# Designing a nanobody against RsmD

The target is RsmD, a 16S rRNA (guanine(966)-N(2))-methyltransferase from Chloroflexota.

Target sequence: MTAQGGTLRIIAGDHRGRRIAVPPAGTRPMTDRVRESLFGVLEPRIVGARFADLCAGSGAVGIEALSRGAVHALFVERSRDAVAIIQANLLALKLTERATLQGADALVALDAPGASFDLIVADPPYDDAALAEGILARCAAPGGPLADEGLLALTGRTRPGNLPLALPEGLRCVRTLIYGDSCVDLMERTEITRAEVGNE

Starting nanobody: DVQLVESGGGLVQPGGSLRLSCAASESISSRSSYAWYRQGPGEQRELVAVIYGNGDTYYADSVKGRFTISRDNAKNMVYLLMSNLRPEDTAVYYCNRRFRGPWGQGTQVTVSS

Co-folded model of the target and the binder:
Amino acid sequence: MTAQGGTLRIIAGDHRGRRIAVPPAGTRPMTDRVRESLFGVLEPRIVGARFADLCAGSGAVGIEALSRGAVHALFVERSRDAVAIIQANLLALKLTERATLQGADALVALDAPGASFDLIVADPPYDDAALAEGILARCAAPGGPLADEGLLALTGRTRPGNLPLALPEGLRCVRTLIYGDSCVDLMERTEITRAEVGNE
Amino acid sequence: DVQLVESGGGLVQPGGSLRLSCAASESISSRSSYAWYRQGPGEQRELVAVIYGNGDTYYADSVKGRFTISRDNAKNMVYLLMSNLRPEDTAVYYCNRRFRGPWGQGTQVTVSS
Repeated sequence: MTAQGGTLRIIAGDHRGRRIAVPPAGTRPMTDRVRESLFGVLEPRIVGARFADLCAGSGAVGIEALSRGAVHALFVERSRDAVAIIQANLLALKLTERATLQGADALVALDAPGASFDLIVADPPYDDAALAEGILARCAAPGGPLADEGLLALTGRTRPGNLPLALPEGLRCVRTLIYGDSCVDLMERTEITRAEVGNE
Repeated sequence: DVQLVESGGGLVQPGGSLRLSCAASESISSRSSYAWYRQGPGEQRELVAVIYGNGDTYYADSVKGRFTISRDNAKNMVYLLMSNLRPEDTAVYYCNRRFRGPWGQGTQVTVSS
């Protein structure tokens, strides 16, 4: 392991000020500024939320959610080194009883029977369009892992001209947060009025 | 947008019980989460209880063991059974679909000797 990733701090809640380990360079951690801004937007939704941290890296996002009152957080990460770091961080903060950690592909985790989350934050590698598209498709699907009232936050590169993210039917973007060359799109499920009301 | 109307509030003595009802104007989706909130005098609205689409529940620490949220989808109703009421439970209680819609008028619960 290269131990050169450093640490991040937990910004608010029960673990405010505690520091966690970060995976080495080559994993792009969400900065303190971006996490603070995102969680300011998410704040009305955190208490009581079933939370998923996809492509979790250090687990900073899911840990912040737990610190602020999420009832449970799923952490999903493919990298063995990152999984080990997430496990160590959860143990150090005594959060293992409120967390599920899966060393798995994010799409496999989202396909689990009965999965339902009020908040999903996904930070896929920017060059992995298939993973981002797979996350979008699953969150858009009726009966899928994003609860009907849930919110998906998906990180990505800021698009030229601030063009909207192309979305599958079933999702709509409610806000885009821009941080230089990266952004976070916030999306919720749409209501399919004709299919749900008139033609069933 | 489903409109939700709260009822069942009133004056009750400490230690008493009360059942609040939340009537939906349209069918309640079995996948949707519903919640009760409350707002005491001069306070911010706070989450009290959630019933998730799968039937699981969440309760604020201040009400755990005393309040029970439930739903009856056939009747388009969500309920909050409040037991062992305390003066600090005095508030206007609101039912809402989580993360959606404007607030209704609520129903007043007053716990007083």

The site centres on two target loops, one around Val47 and Gly48, the other bearing acidic Asp148 and Glu149. Initially, binder CDR2 lies against the first, CDR1 meets the second, and CDR3 reaches both. Numbering is sequential along each chain, without an antibody scheme.

All structures, and all verdicts on whether binding rises, falls or holds, are computed rather than measured. Each mutant is built from and compared with the template, the best design so far.

## 1. R31T/R97T

R31T/R97T seems to diminish predicted affinity greatly. Binder Arg31 and Arg97 form salt bridges with target Asp148 and Glu149, respectively. Short, neutral threonines cannot replace those bridges, which may explain why the mutant finds no reliable pose.

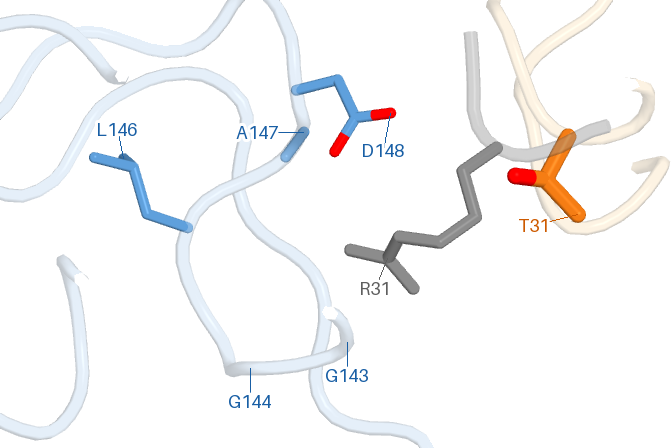
R31T, overlaid on the earlier pose near target Gly143 and Asp148, with the old side chain gray, the new orange and target residues blue. These views use one predicted model apiece and draw its polar contacts as dashes; the text goes by what most predictions agree on, which may be fewer bonds.

## 2. S33K/R97L

Following S33K/R97L, the nanobody is predicted to bind far more weakly. Target Glu149 has a hydrogen bond from binder Ser33's backbone and a salt bridge with binder Arg97. Leucine forfeits the charge and lysine may crowd the spot, but the mutant cannot be placed confidently.

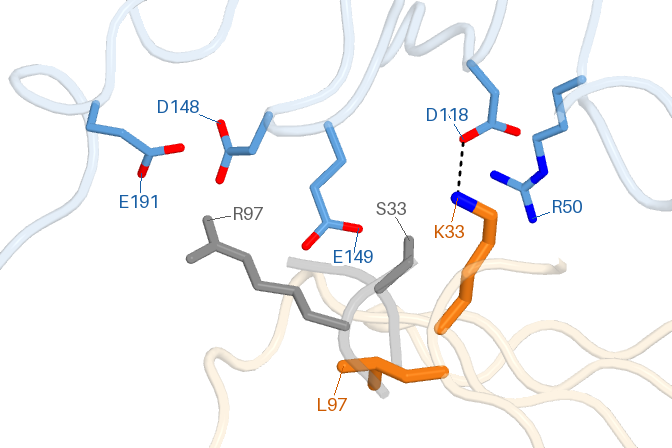
S33K/R97L near target Asp118, Asp148 and Glu149.

## 3. D56S/F99N

Introduced into the template, D56S/F99N produces a computed gain in binding. Binder Phe99 rests on target Arg45 and Glu149, whereas Asn99 meets Pro44. The smaller residue may make room for binder Arg98, which now hydrogen-bonds to the target's Arg45 backbone. Position 56 has no stable contact either way, though shedding its charge could matter. Both changes are kept.

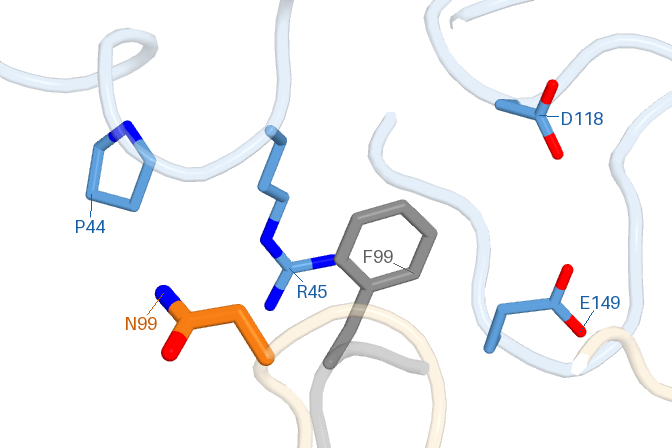
F99N near target Pro44, Arg45 and Glu149.

## 4. S33I/Y58F

S33I/Y58F appears to cut modelled affinity sharply, leaving no dependable pose. Binder Ser33 hydrogen-bonds to target Glu149, and binder Tyr58 lies against target Val47, Gly48 and Val71. Each change removes a hydroxyl, and isoleucine adds bulk, so either could be responsible.

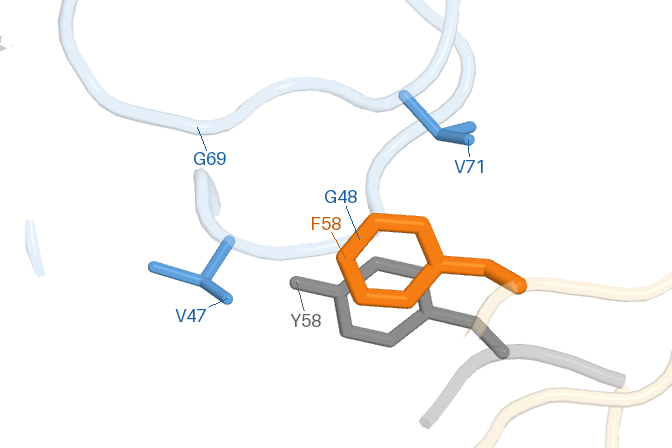
Y58F near target Val47, Gly48 and Val71.

## 5. S33T/G53S

With S33T/G53S, much weaker binding is expected. Thr33 keeps the backbone hydrogen bond to target Glu149 but loses the side-chain one, while Ser53 finds no lasting partner. Binder Ser29 also releases target Asp148. A disturbed CDR1 is plausible, although other contacts form and the size of the loss is unexplained.

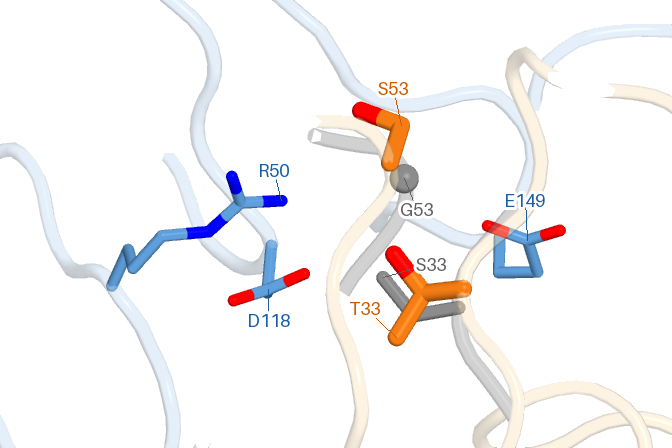
S33T/G53S near target Arg50, Asp118 and Glu149.

## 6. S33T/Y34M

In the template, S33T/Y34M produces a predicted loss in binding. Thr33 again holds target Glu149 only through its backbone, and binder Arg31 loses its bridge to target Asp148. Neither residue at 34 engages the target steadily. The shared loss suggests that position 33 prefers serine.

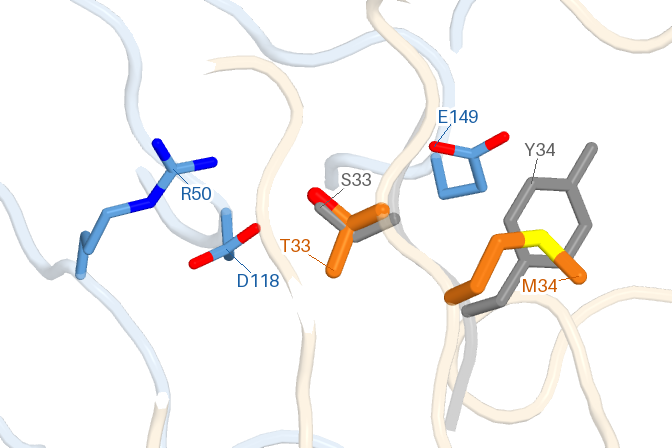
S33T/Y34M near target Arg50, Asp118 and Glu149.

## 7. R31S/R98H

R31S/R98H seems to lower computed affinity steeply. Ser31 replaces the salt bridge to target Asp148 with a hydrogen bond. His98 merely grazes the surface, giving up arginine's bonds to the backbone of target Arg45 and Val47. The pose shifts and binder Tyr58 leaves target Val47 and Gly48, so the cost is probably distributed.

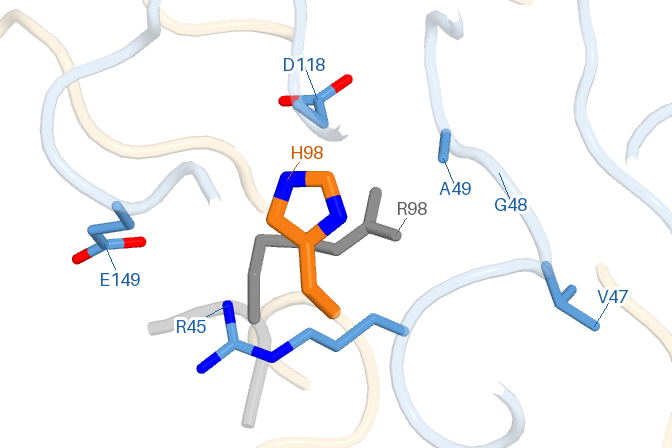
R98H near target Arg45, Val47 and Glu149.

## 8. G53S/R98L

Following G53S/R98L, the nanobody is modelled to bind more strongly. Leu98 exchanges arginine's backbone bonds for packing on target Gly48, and Ser53 now brushes target Arg50. The pose shifts, bringing binder Tyr52 onto target Asp118 and binder Ser32 into a hydrogen bond with target Glu149. Glycine's exposed backbone may suit a nonpolar neighbour, though neither change is isolated. Both enter the template.

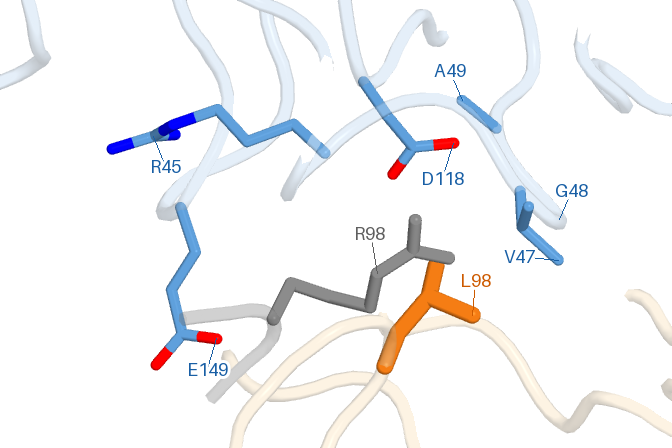
R98L near target Val47, Gly48 and Glu149.

## 9. L98S/R100K

Added to the template, L98S/R100K produces a large predicted loss in binding, with no trustworthy pose. Serine is probably too small to reproduce leucine's packing on target Gly48. Lysine retains the positive charge that binder Arg100 holds near target Arg45, so it is unlikely to relieve that repulsion.

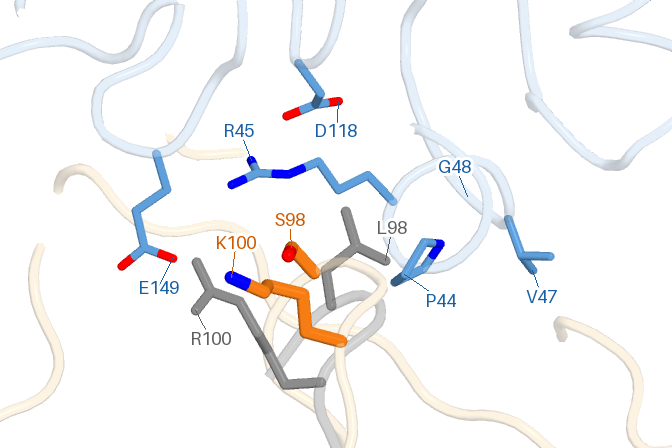
L98S/R100K near target Pro44, Arg45 and Gly48.

## 10. V50T/N99L

V50T/N99L is predicted to diminish affinity severely. Binder Val50 only skims target Gly48, but in this template Asn99 hydrogen-bonds to the backbone of target Arg45 and Val47. Leucine's side chain cannot do so, a possible reason why no clear pose emerges.

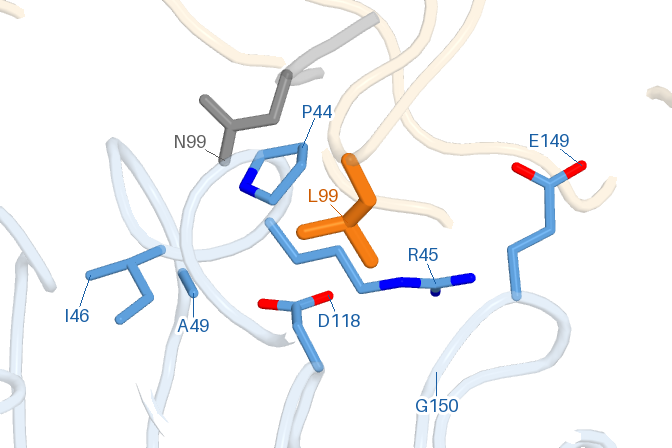
N99L near target Pro44, Arg45 and Glu149.

## 11. R31H/N54D

After R31H/N54D, the nanobody is expected to bind more tightly. His31 gives up arginine's bridge to target Glu196, but hydrogen-bonds to target Asp148 and the Arg194 backbone. Asp54 turns a hydrogen bond with target Arg50 into a salt bridge, adding complementary charge at similar size. Either may help, and both are carried forward.

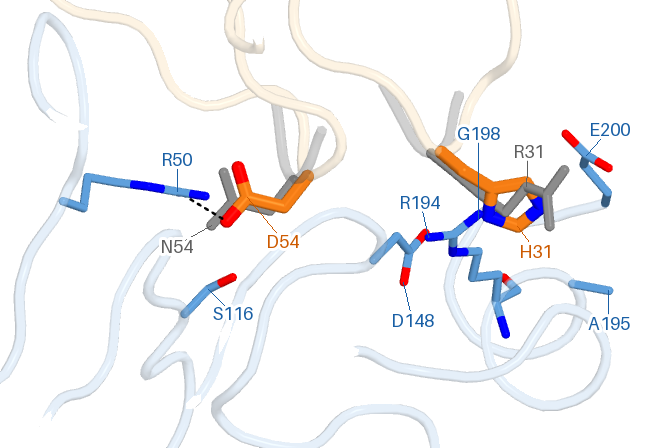
R31H/N54D near target Arg50, Asp148 and Arg194.

## 12. S32T/D54T

Introducing S32T/D54T produces a steep fall in computed binding and an uncertain pose. Thr54 cannot form the salt bridge to target Arg50, and the extra methyl of Thr32 may disturb serine's hydrogen bond to target Glu149.

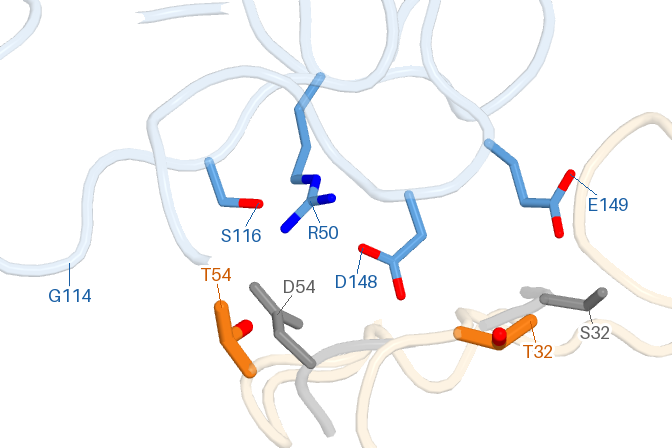
S32T/D54T near target Arg50 and Glu149.

## 13. L98I/N99E

L98I/N99E seems to reduce predicted affinity greatly. Ile98 sits on target Gly48 as leucine does. Glu99 forms a salt bridge with target Arg45, which Asn99 now scarcely reaches, and binder Arg100 gains one with target Glu43. These favorable-looking contacts do not explain the loss.

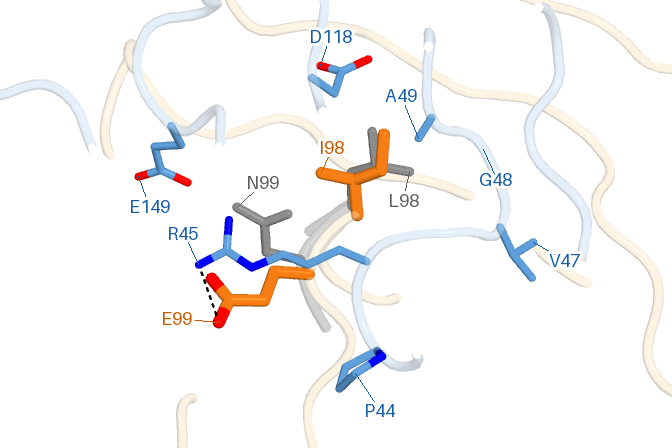
L98I/N99E near target Arg45 and Gly48.

## 14. L98I/N99K

Following L98I/N99K, modelled binding is stronger. Ile98 meets target Gly48 more loosely than leucine. Lys99 lies along target Arg45, despite their like charges, and bridges to target Glu188, while binder Arg100 engages target Glu43 and Pro44. Only position 99 differs from mutant 13, so lysine is preferred to glutamate here, perhaps because it pairs with Glu188. This becomes the template.

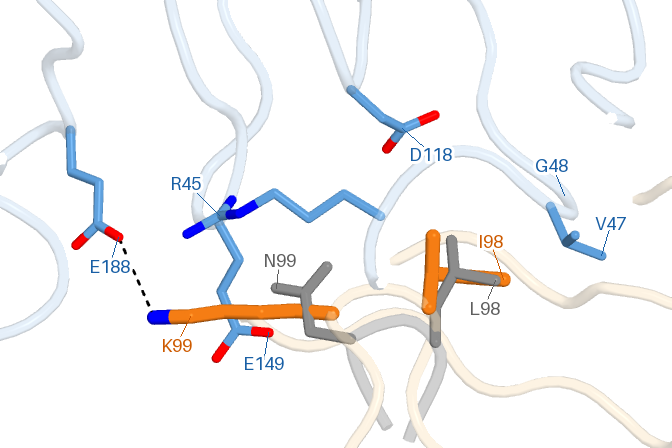
L98I/N99K near target Arg45, Gly48 and Glu188.

## 15. S32T/S53K

Placed in the template, S32T/S53K produces a large computed loss in binding, without a settled pose. Threonine again alters the serine bonded to target Glu149. Binder Ser53 lightly contacts target Asp148, where lysine offers a complementary charge but may not fit.

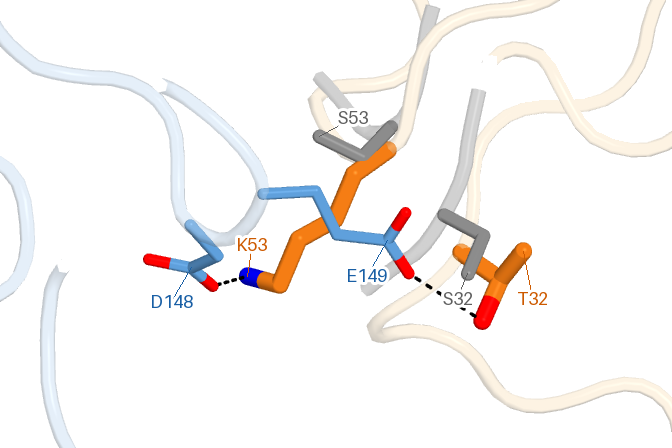
S32T/S53K near target Asp148 and Glu149.

## 16. V50Y/R100L

V50Y/R100L appears to weaken predicted affinity drastically, and no convincing pose remains. Leucine cannot keep binder Arg100's salt bridge to target Glu43. Tyrosine may also be too bulky where valine just reaches target Gly48.

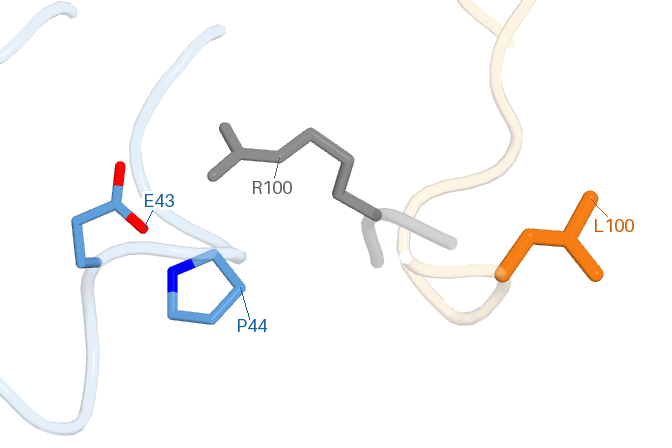
R100L, overlaid on the earlier pose near target Glu43 and Pro44.

## 17. S29Q/S32D

With S29Q/S32D, the nanobody is expected to bind far more weakly. Gln29 loses serine's hydrogen bond to target Glu196, and Asp32 replaces a hydrogen bond to target Glu149 with like-charge repulsion. This plausibly unsettles the acidic loop's other partners, since binder His31 loses its bond to Asp148 and binder Arg97 its bridge to Glu149.

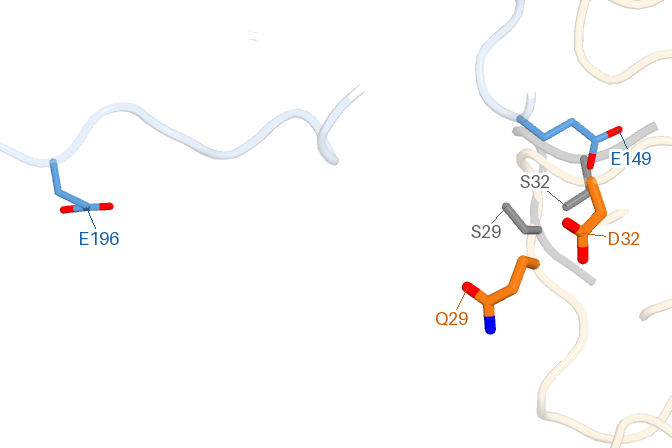
S29Q/S32D near target Glu149 and Glu196.

## 18. V50N/Y52E

Introduced into the template, V50N/Y52E produces a major predicted loss in binding, with the pose unresolved. Binder Tyr52 hydrogen-bonds to the target's Gly48 backbone and rests against target Arg50 and Asp118. Glutamate lacks the ring and may repel Asp118, though replacing the lightly engaged Val50 could also contribute.

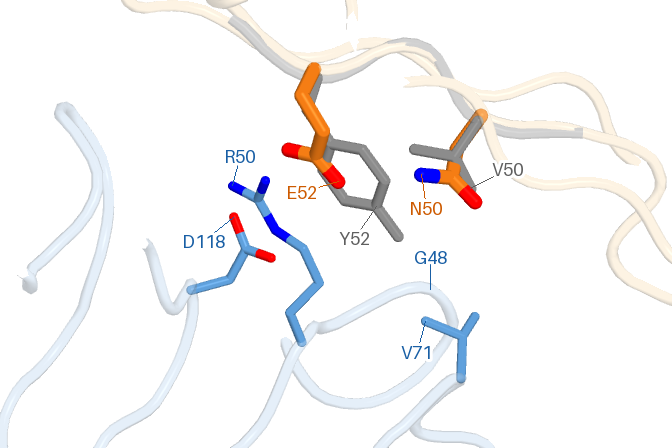
V50N/Y52E, overlaid on the earlier pose near target Gly48, Arg50 and Asp118.

## What this target wants

The best design is mutant 14, carrying R31H/G53S/N54D/D56S/R98I/F99K. It is predicted to bind far better than the starting nanobody, with a confidently modelled interface.

Final sequence: DVQLVESGGGLVQPGGSLRLSCAASESISSHSSYAWYRQGPGEQRELVAVIYSDGSTYYADSVKGRFTISRDNAKNMVYLLMSNLRPEDTAVYYCNRIKRGPWGQGTQVTVSS

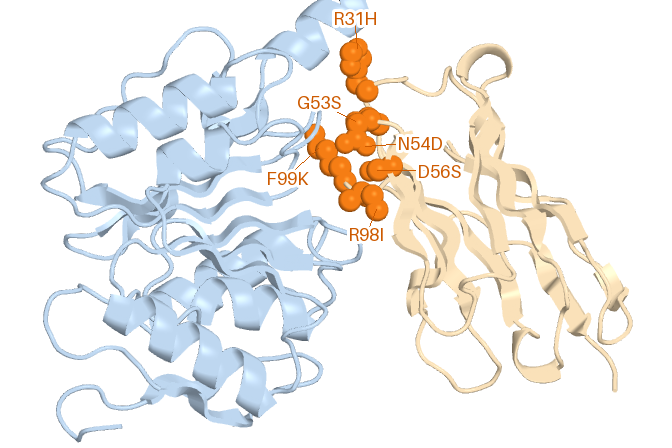
The final complex, with the target pale blue, the binder pale orange and side chains that differ from the start as orange spheres.

The predictions favor compact hydrogen-bond donors in CDR1: binder Ser29, His31 and Ser32 meet target Glu196, Asp148 and Glu149, with binder Arg97 also bridging to Glu149. Around target Arg50, they favor the binder's aromatic Tyr52, acidic Asp54 and small, polar Ser56. Binder Leu47 and Tyr58 cover target Val47 and Val71. In CDR3, they favor an aliphatic residue at 98, then long, positive Lys99 and Arg100 to reach target Glu188 and Glu43.

They disfavor acidic residues at binder positions 32, 52 and 99, enlarging Ser32 or Ser33, and removing the charges at 54, 97 or 100. Because the changes come in pairs, most of these single-position preferences remain inferences.